Nanobody design review: the phage regulator AlpA

The target is AlpA, a phage transcriptional regulator from Hyphomicrobiales, and the sequence used may be just one domain of it. The site is a largely helical surface with an adjoining loop.

Target: MVTLPNLSLDLEKSRILNTAQTAEFIGVSVPHFRRLYRTGKVPKPIKIGERKYGWRAGDIVELLASRVREAI

Starting nanobody: QVQLVESGGGLVQAGGSLRLSCAASGSFFRILIMGWYRQAPGKERELVAAIVIYGDAYYADSVKGRFTISRDNAKNTVYLQMNSLKPEDTAVYYCNFLLTIRRGGEAVRQDYWGKGTPVTVSS

Folding the sequences together gives this model.
Amino acid sequence: MVTLPNLSLDLEKSRILNTAQTAEFIGVSVPHFRRLYRTGKVPKPIKIGERKYGWRAGDIVELLASRVREAI
Amino acid sequence: QVQLVESGGGLVQAGGSLRLSCAASGSFFRILIMGWYRQAPGKERELVAAIVIYGDAYYADSVKGRFTISRDNAKNTVYLQMNSLKPEDTAVYYCNFLLTIRRGGEAVRQDYWGKGTPVTVSS
Repeated sequence: MVTLPNLSLDLEKSRILNTAQTAEFIGVSVPHFRRLYRTGKVPKPIKIGERKYGWRAGDIVELLASRVREAI
Repeated sequence: QVQLVESGGGLVQAGGSLRLSCAASGSFFRILIMGWYRQAPGKERELVAAIVIYGDAYYADSVKGRFTISRDNAKNTVYLQMNSLKPEDTAVYYCNFLLTIRRGGEAVRQDYWGKGTPVTVSS
């Protein structure tokens, strides 16, 4: 038996986060996150509906990972 | 409040092994990055190993193949297994977690540091 996260690791990375969920995930306010998105500081979103955008959680995780790689 | 507590340091002969642990407790709701840093006397603190949420691990070149970082999510704990230790590994080892906490209903990203656990590797 593995923890549920092991089965769901690919599922967690595949989750599509909306603007508010992504801001919460990375720990910034929604207005701050919108500025990051407008200025190209976060990965491009994907269109998930008419005038709706989302981010794959795995792409946000990669943003965190790139910072770790730079620090090493 | 959030507290990080390291354990497992000590004195060991070259070639030996130690396992460090660091557990987080307090009010937070997501751990984004768990890391181990070290600082030898007269040197800058350097990142040794880190594990990113969902399990990717990264290592400094100087420890690759000898050190292994791992986590126990149920205990909010990170480990550093240090094998084939060398005198140049002598340092104070600090854990660092990048956490999300809730402040005024908003998620805020913040680093927390442990107090450090000394590791001495004798010749």

Numbering runs sequentially along each chain and follows no antibody scheme. At the start, the binder's CDR2 sets Y54 among target L9, E12, K13, F25 and V61, and Y58 against target A65, V68 and R69. CDR1 meets target E24, F25, L64 and V68, while CDR3 runs along target E24, I26 and G27.

All complexes here are computer models, and the binding outcomes drawn from them are predicted, not measured. Each variant carries mutations in the nanobody and is compared with the working design, the best one up to that point.

Variant 1. With V108H and R109Q, the nanobody is expected to bind about as well as before. Binder position 108 only grazes target G27 with either side chain. Glutamine at 109 keeps the hydrogen bonds to the backbone of target I26 and G27 and removes a positive charge near target R67, but gives up packing on I26. Neither mutation is kept.

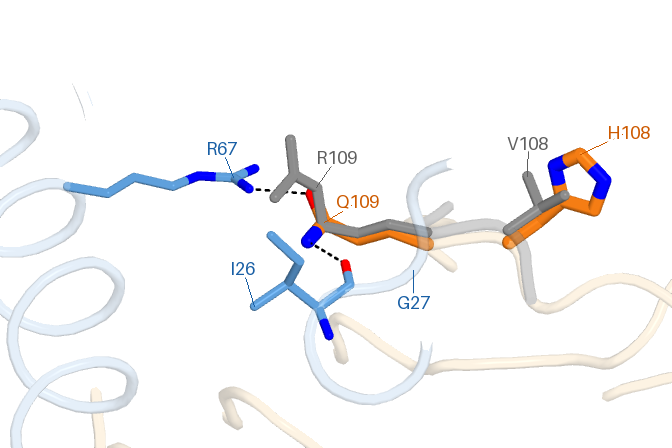
R109Q and V108H beside target I26, G27 and R67, with old side chains in gray, new ones in orange and target residues in blue. Dashes in these pictures mark polar contacts in a single prediction; the text follows the consensus of the predictions, so the two can differ.

Variant 2. I33N with R109G also leaves expected binding about level. The pose shifts: binder N33 trades packing on target V68 for packing on L64 and a hydrogen bond to the F25 backbone, while G109 makes no lasting contact. New packing by binder L47, F97 and L98 may offset the losses. The starting sequence remains the working design.

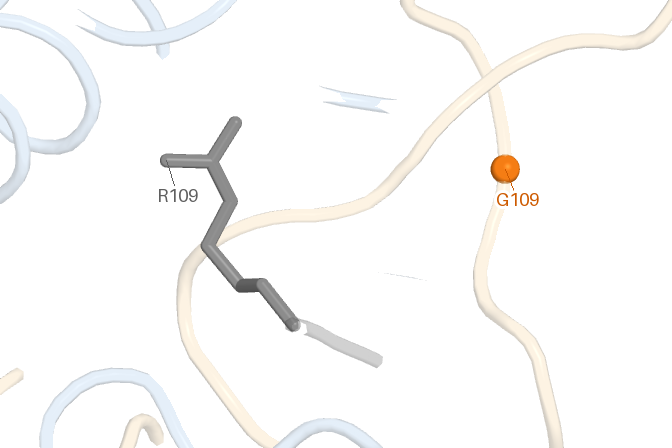
R109G, with the old binder laid onto the new pose and no target residue near enough to draw.

Variant 3. Y58D and Y59L give what is expected to be a much weaker binder, and both are dropped. No reliable complex emerges. Binder Y58 had covered target A65, V68 and R69, whereas Y59 only brushed I72, so replacing the broad ring at 58 with a short, charged group is the likelier cause.

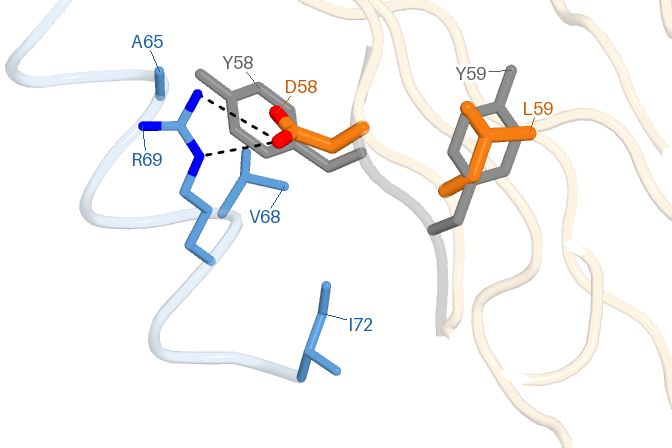
Y58D and Y59L with target A65, V68, R69 and I72.

Variant 4. The R30H and Y58M pair is expected to weaken binding and is not adopted. Binder H30 still rests on target F25, as the arginine did. M58 holds target A65 and V68 but loses R69, which suggests that a flexible hydrophobic chain only partly replaces the ring.

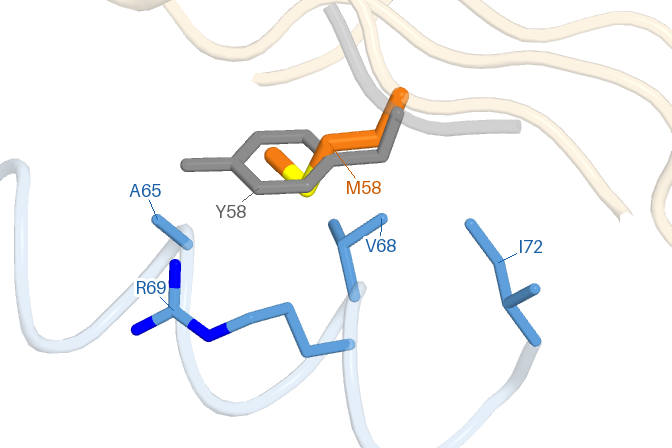
Y58M with target A65, V68, R69 and I72.

Variant 5. Combining A50I with Y54L is expected to yield a far weaker binder, so neither stays. The model cannot place it with confidence. Leucine lacks the reach of binder Y54 across target L9, K13, F25 and V61, and the hydroxyl that bonded to E12. Isoleucine also adds bulk where binder A50 just met target V68, and either change could be responsible.

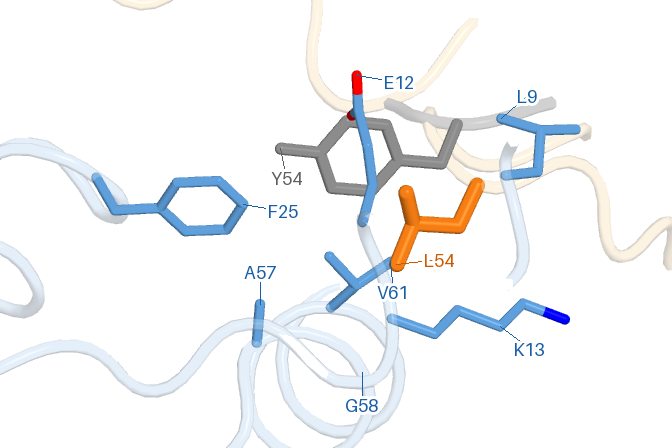
Y54L among target L9, E12, K13, F25 and V61.

Variant 6. D56S plus Y58W is expected to be a much weaker binder and is set aside. No dependable pose is found. Binder D56 had only skimmed target K13, so suspicion falls on the tryptophan, which may be too large for the space tyrosine fills against target A65, V68 and R69.

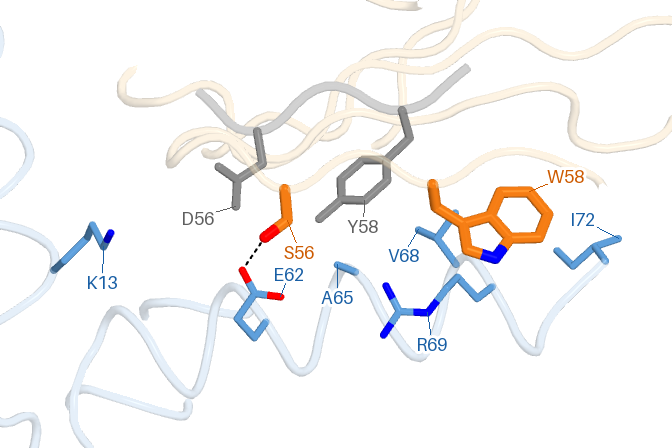
Y58W and D56S with target K13, E62, A65, V68, R69 and I72.

Variant 7. T100V and E106R produce what is expected to be a stronger binder, which becomes the working design. Binder T100 sat loosely along target residues 24 to 27; valine, similar in shape but nonpolar, packs on I26 and G27. R106 stays peripheral, near target V28 and S29. Binder R30 gains hydrogen bonds to the target backbone at E24 and F25, although Y54 loses its bond to E12 and F29 and I53 lose packing. The valine is a plausible source of the gain, but it is not tested alone.

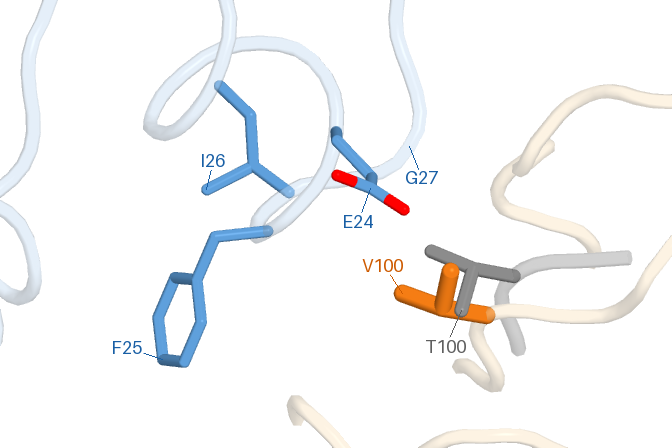
T100V beside target E24, F25, I26 and G27.

Variant 8. With A50Y and V100L, expected binding falls sharply, and the pair is discarded. The complex can no longer be modelled convincingly. Binder A50 was already against target V68, and V100 against I26 and G27. Both replacements are larger, so crowding at either spot is a reasonable inference.

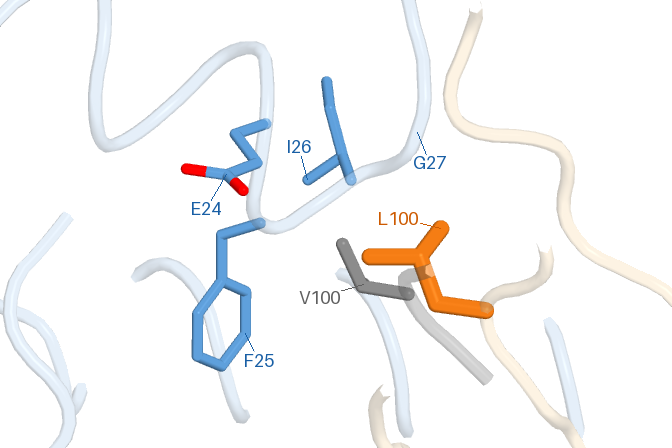
V100L beside target E24, F25, I26 and G27.

Variant 9. L98F with R106I is expected to be a weaker binder and is not carried forward. Binder L98 lay against target R67, a contact the more rigid phenylalanine does not keep. I106 loses the arginine's faint touch on target V28 and S29. A salt bridge regained between binder R102 and target E24 apparently fails to compensate.

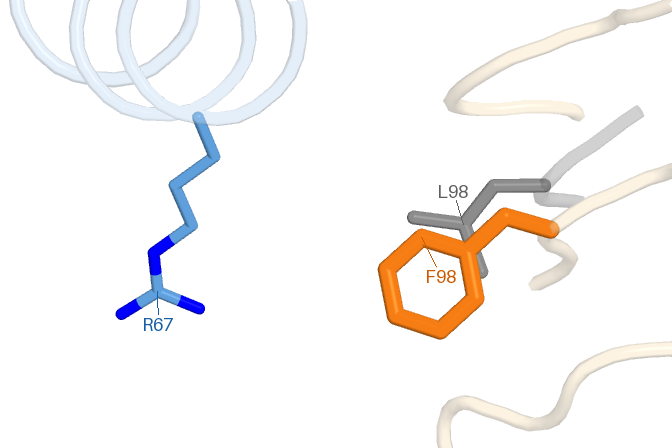
L98F near target R67.

Variant 10. A50G and D111G are expected to make binding weaker, so both are left out. The glycines remove binder A50's packing on target V68 and D111's salt bridge with target R67, and nearby packing rearranges. They may also loosen the binder's backbone. The two effects cannot be separated here.

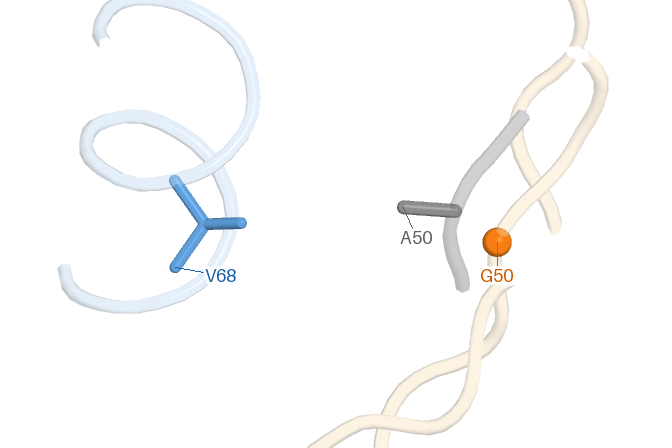
A50G near target V68.

Variant 11. M34E together with R102H is expected to be a stronger binder and becomes the working design. Position 34 makes no stable target contact before or after, and H102 only brushes target E24, where the arginine had no lasting hold. Elsewhere, binder V52 gains packing on target A65 and V68, and I53 returns to F25, while A50 leaves V68 and both L98 and D111 leave R67. The mutated residues' own contacts do not explain the gain, which may come from better seating of CDR2.

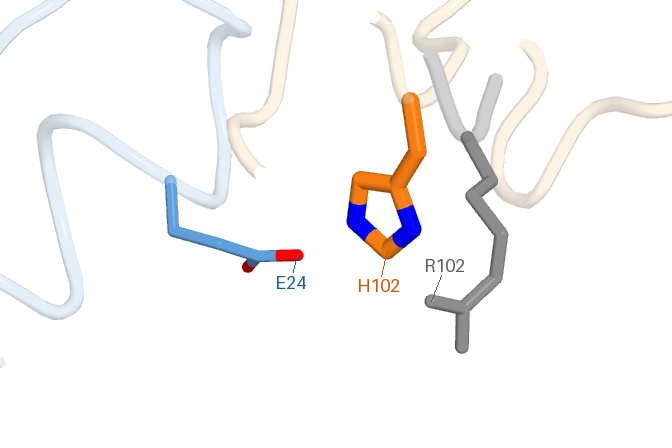
R102H near target E24.

Variant 12. Y54N with Y59W is expected to be a weaker binder and is not retained. Binder Y54, by now bonded to target E12 again, also spanned L9, K13, F25 and V61; the small, polar asparagine reaches only V61. Binder I53 comes off target F25, and binder D56 sits near the like-charged target E62. Position 59 stays marginal, so the lost ring at 54 is the more likely explanation.

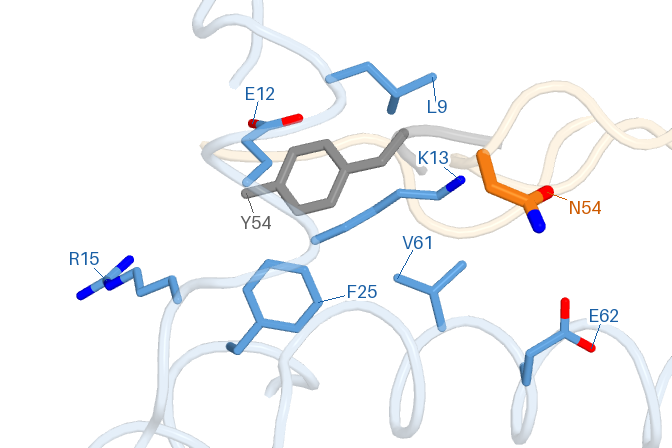
Y54N among target L9, E12, K13, F25, V61 and E62.

Variant 13. For Y54F and R109Y, the expectation is a far weaker binder, and neither is kept. The model gives no trustworthy pose. Phenylalanine cannot hydrogen bond to target E12, and tyrosine puts a bulky ring where binder R109 followed target I26, G27 and V28. Either could contribute.

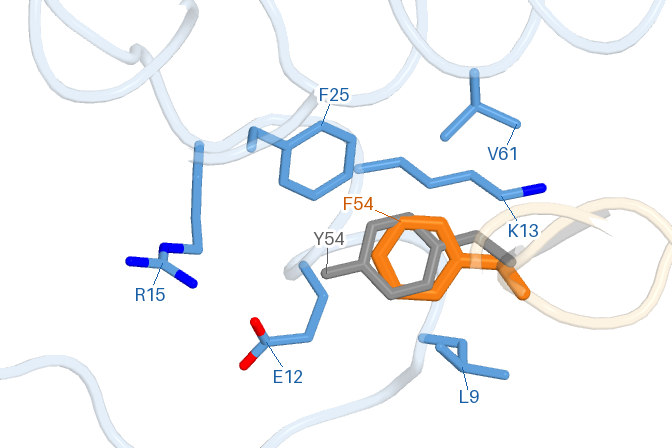
Y54F among target L9, E12, K13, R15, F25 and V61.

Variant 14. R30S and Y59K are expected to weaken binding greatly and are dropped. Again the binder cannot be placed reliably. Binder R30 had formed a salt bridge with target E24, bonded to the backbone of E24 and F25, and packed on F25. Serine is uncharged and probably too short for these roles, a likelier cause than the change at peripheral position 59.

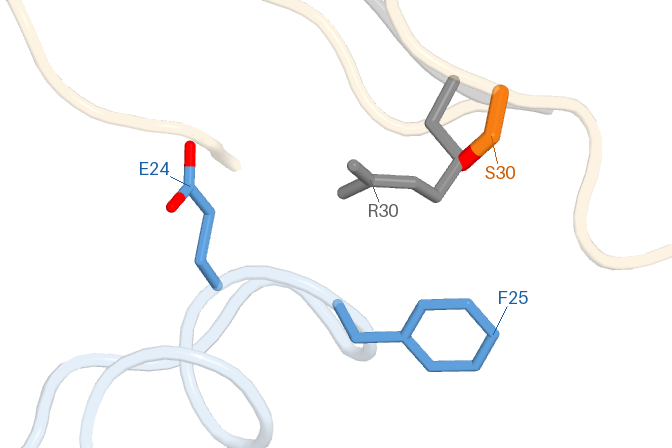
R30S beside target E24 and F25.

Variant 15. Pairing Y54F with Y58H gives what is expected to be a weaker binder, and the working design stands. Binder F54 keeps the tyrosine's packing and adds target A57 and G58, but loses the hydrogen bond to E12. H58 holds only target V68, giving up A65 and both packing and a hydrogen bond at R69. Since F54 is accommodated here, the missing hydroxyl alone probably does not account for the lost pose in variant 13.

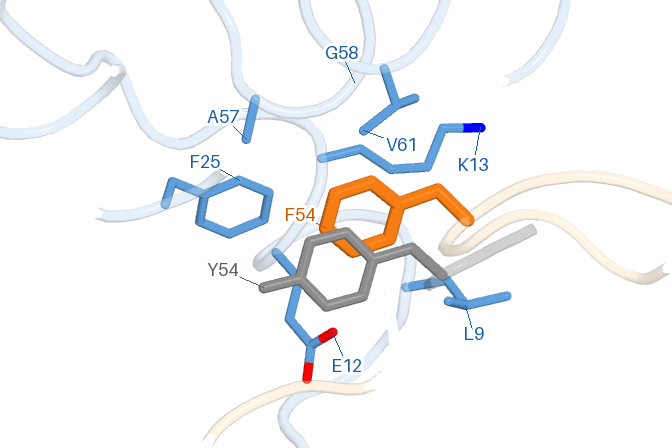
Y54F among target L9, E12, K13, F25, A57, G58 and V61.

Variant 16. Y59R with R109Q is expected to be a stronger binder and takes over as the working design. Binder R59 grazes target I72, as the tyrosine did. Q109 packs less widely than the arginine, but keeps the backbone pairing with target G27, adds a hydrogen bond to the I26 backbone and removes the like charge near R67. That chemistry is favorable, yet R109Q brought no gain in variant 1, so the partner mutation or the intervening changes may matter.

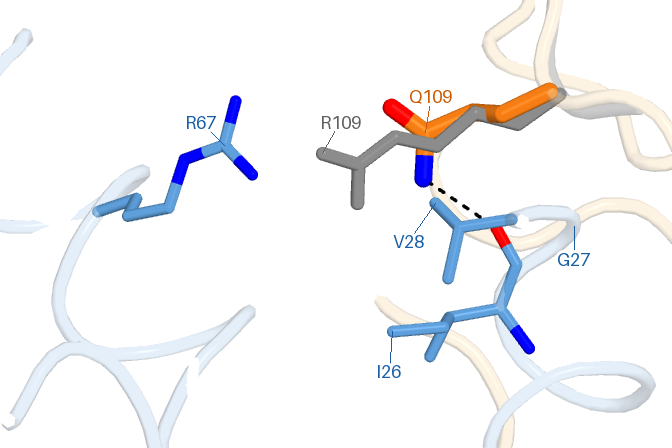
R109Q beside target I26, G27, V28 and R67.

Variant 17. I53M and Y58T are expected to make a much weaker binder, and neither is adopted. Binder M53 keeps target F25 and adds V61. T58 touches target V68, R69 and I72, but loses A65 and the hydrogen bond to R69. Binder R30 also loses its salt bridge with target E24, and binder L47 leaves A71, suggesting a disturbance across the interface.

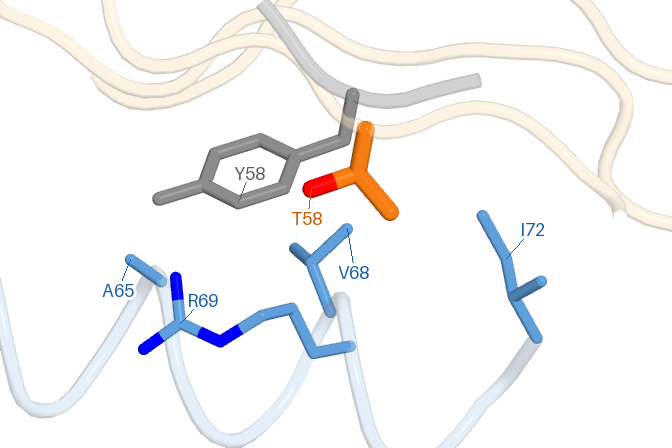
Y58T with target A65, V68, R69 and I72.

Variant 18. R59H with V108I is expected to bind about equally well, so the working design is unchanged. Before and after, binder position 59 only skims target I72 and position 108 only skims G27. This suggests that arginine at 59 is not essential.

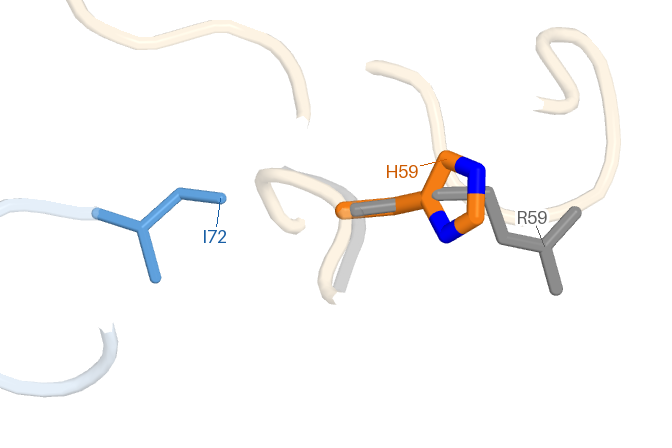
R59H near target I72.

The best design overall is variant 16, carrying M34E, Y59R, T100V, R102H, E106R and R109Q. It is expected to be a much stronger binder than the starting nanobody, and its interface is modelled with confidence.

Final nanobody: QVQLVESGGGLVQAGGSLRLSCAASGSFFRILIEGWYRQAPGKERELVAAIVIYGDAYRADSVKGRFTISRDNAKNTVYLQMNSLKPEDTAVYYCNFLLVIHRGGRAVQQDYWGKGTPVTVSS

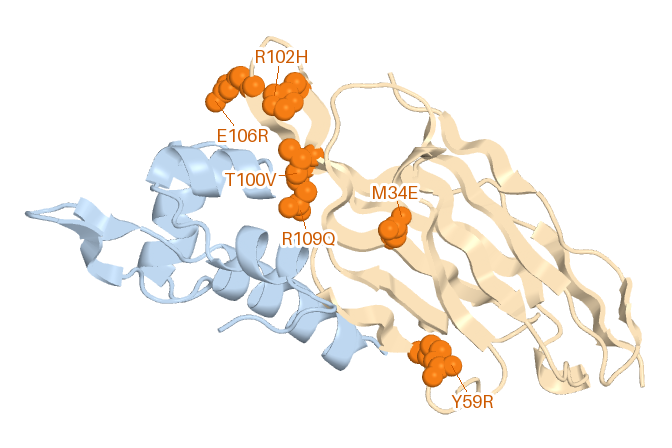
The final complex, with the target in pale blue, the binder in pale orange and side chains that differ from the start as orange spheres.

The predictions favor a binder anchored by tyrosines at 54 and 58. Y54 fills the patch around target L9, K13, F25 and V61 and bonds to E12, while Y58 covers target A65, V68 and R69 and bonds to R69. Every variant replacing either is expected to bind more weakly, though each carried a second mutation. Around them, hydrophobic binder residues L32, I33, L47, V52 and I53 cover the target's F25, I26 and the stretch from L64 to I72.

Along target E24 to G27, the models favor side chains that meet the exposed backbone: a long, positive R30 that also pairs with E24, a compact nonpolar V100 and a neutral, hydrogen-bonding Q109. Binder H102 also bonds to target E24 in the final model. Binder positions 59 and 108 appear more tolerant. The predictions argue against replacing either anchoring tyrosine or shortening R30 and, less certainly, against changing A50 or adding bulk at 98, 100 or 109.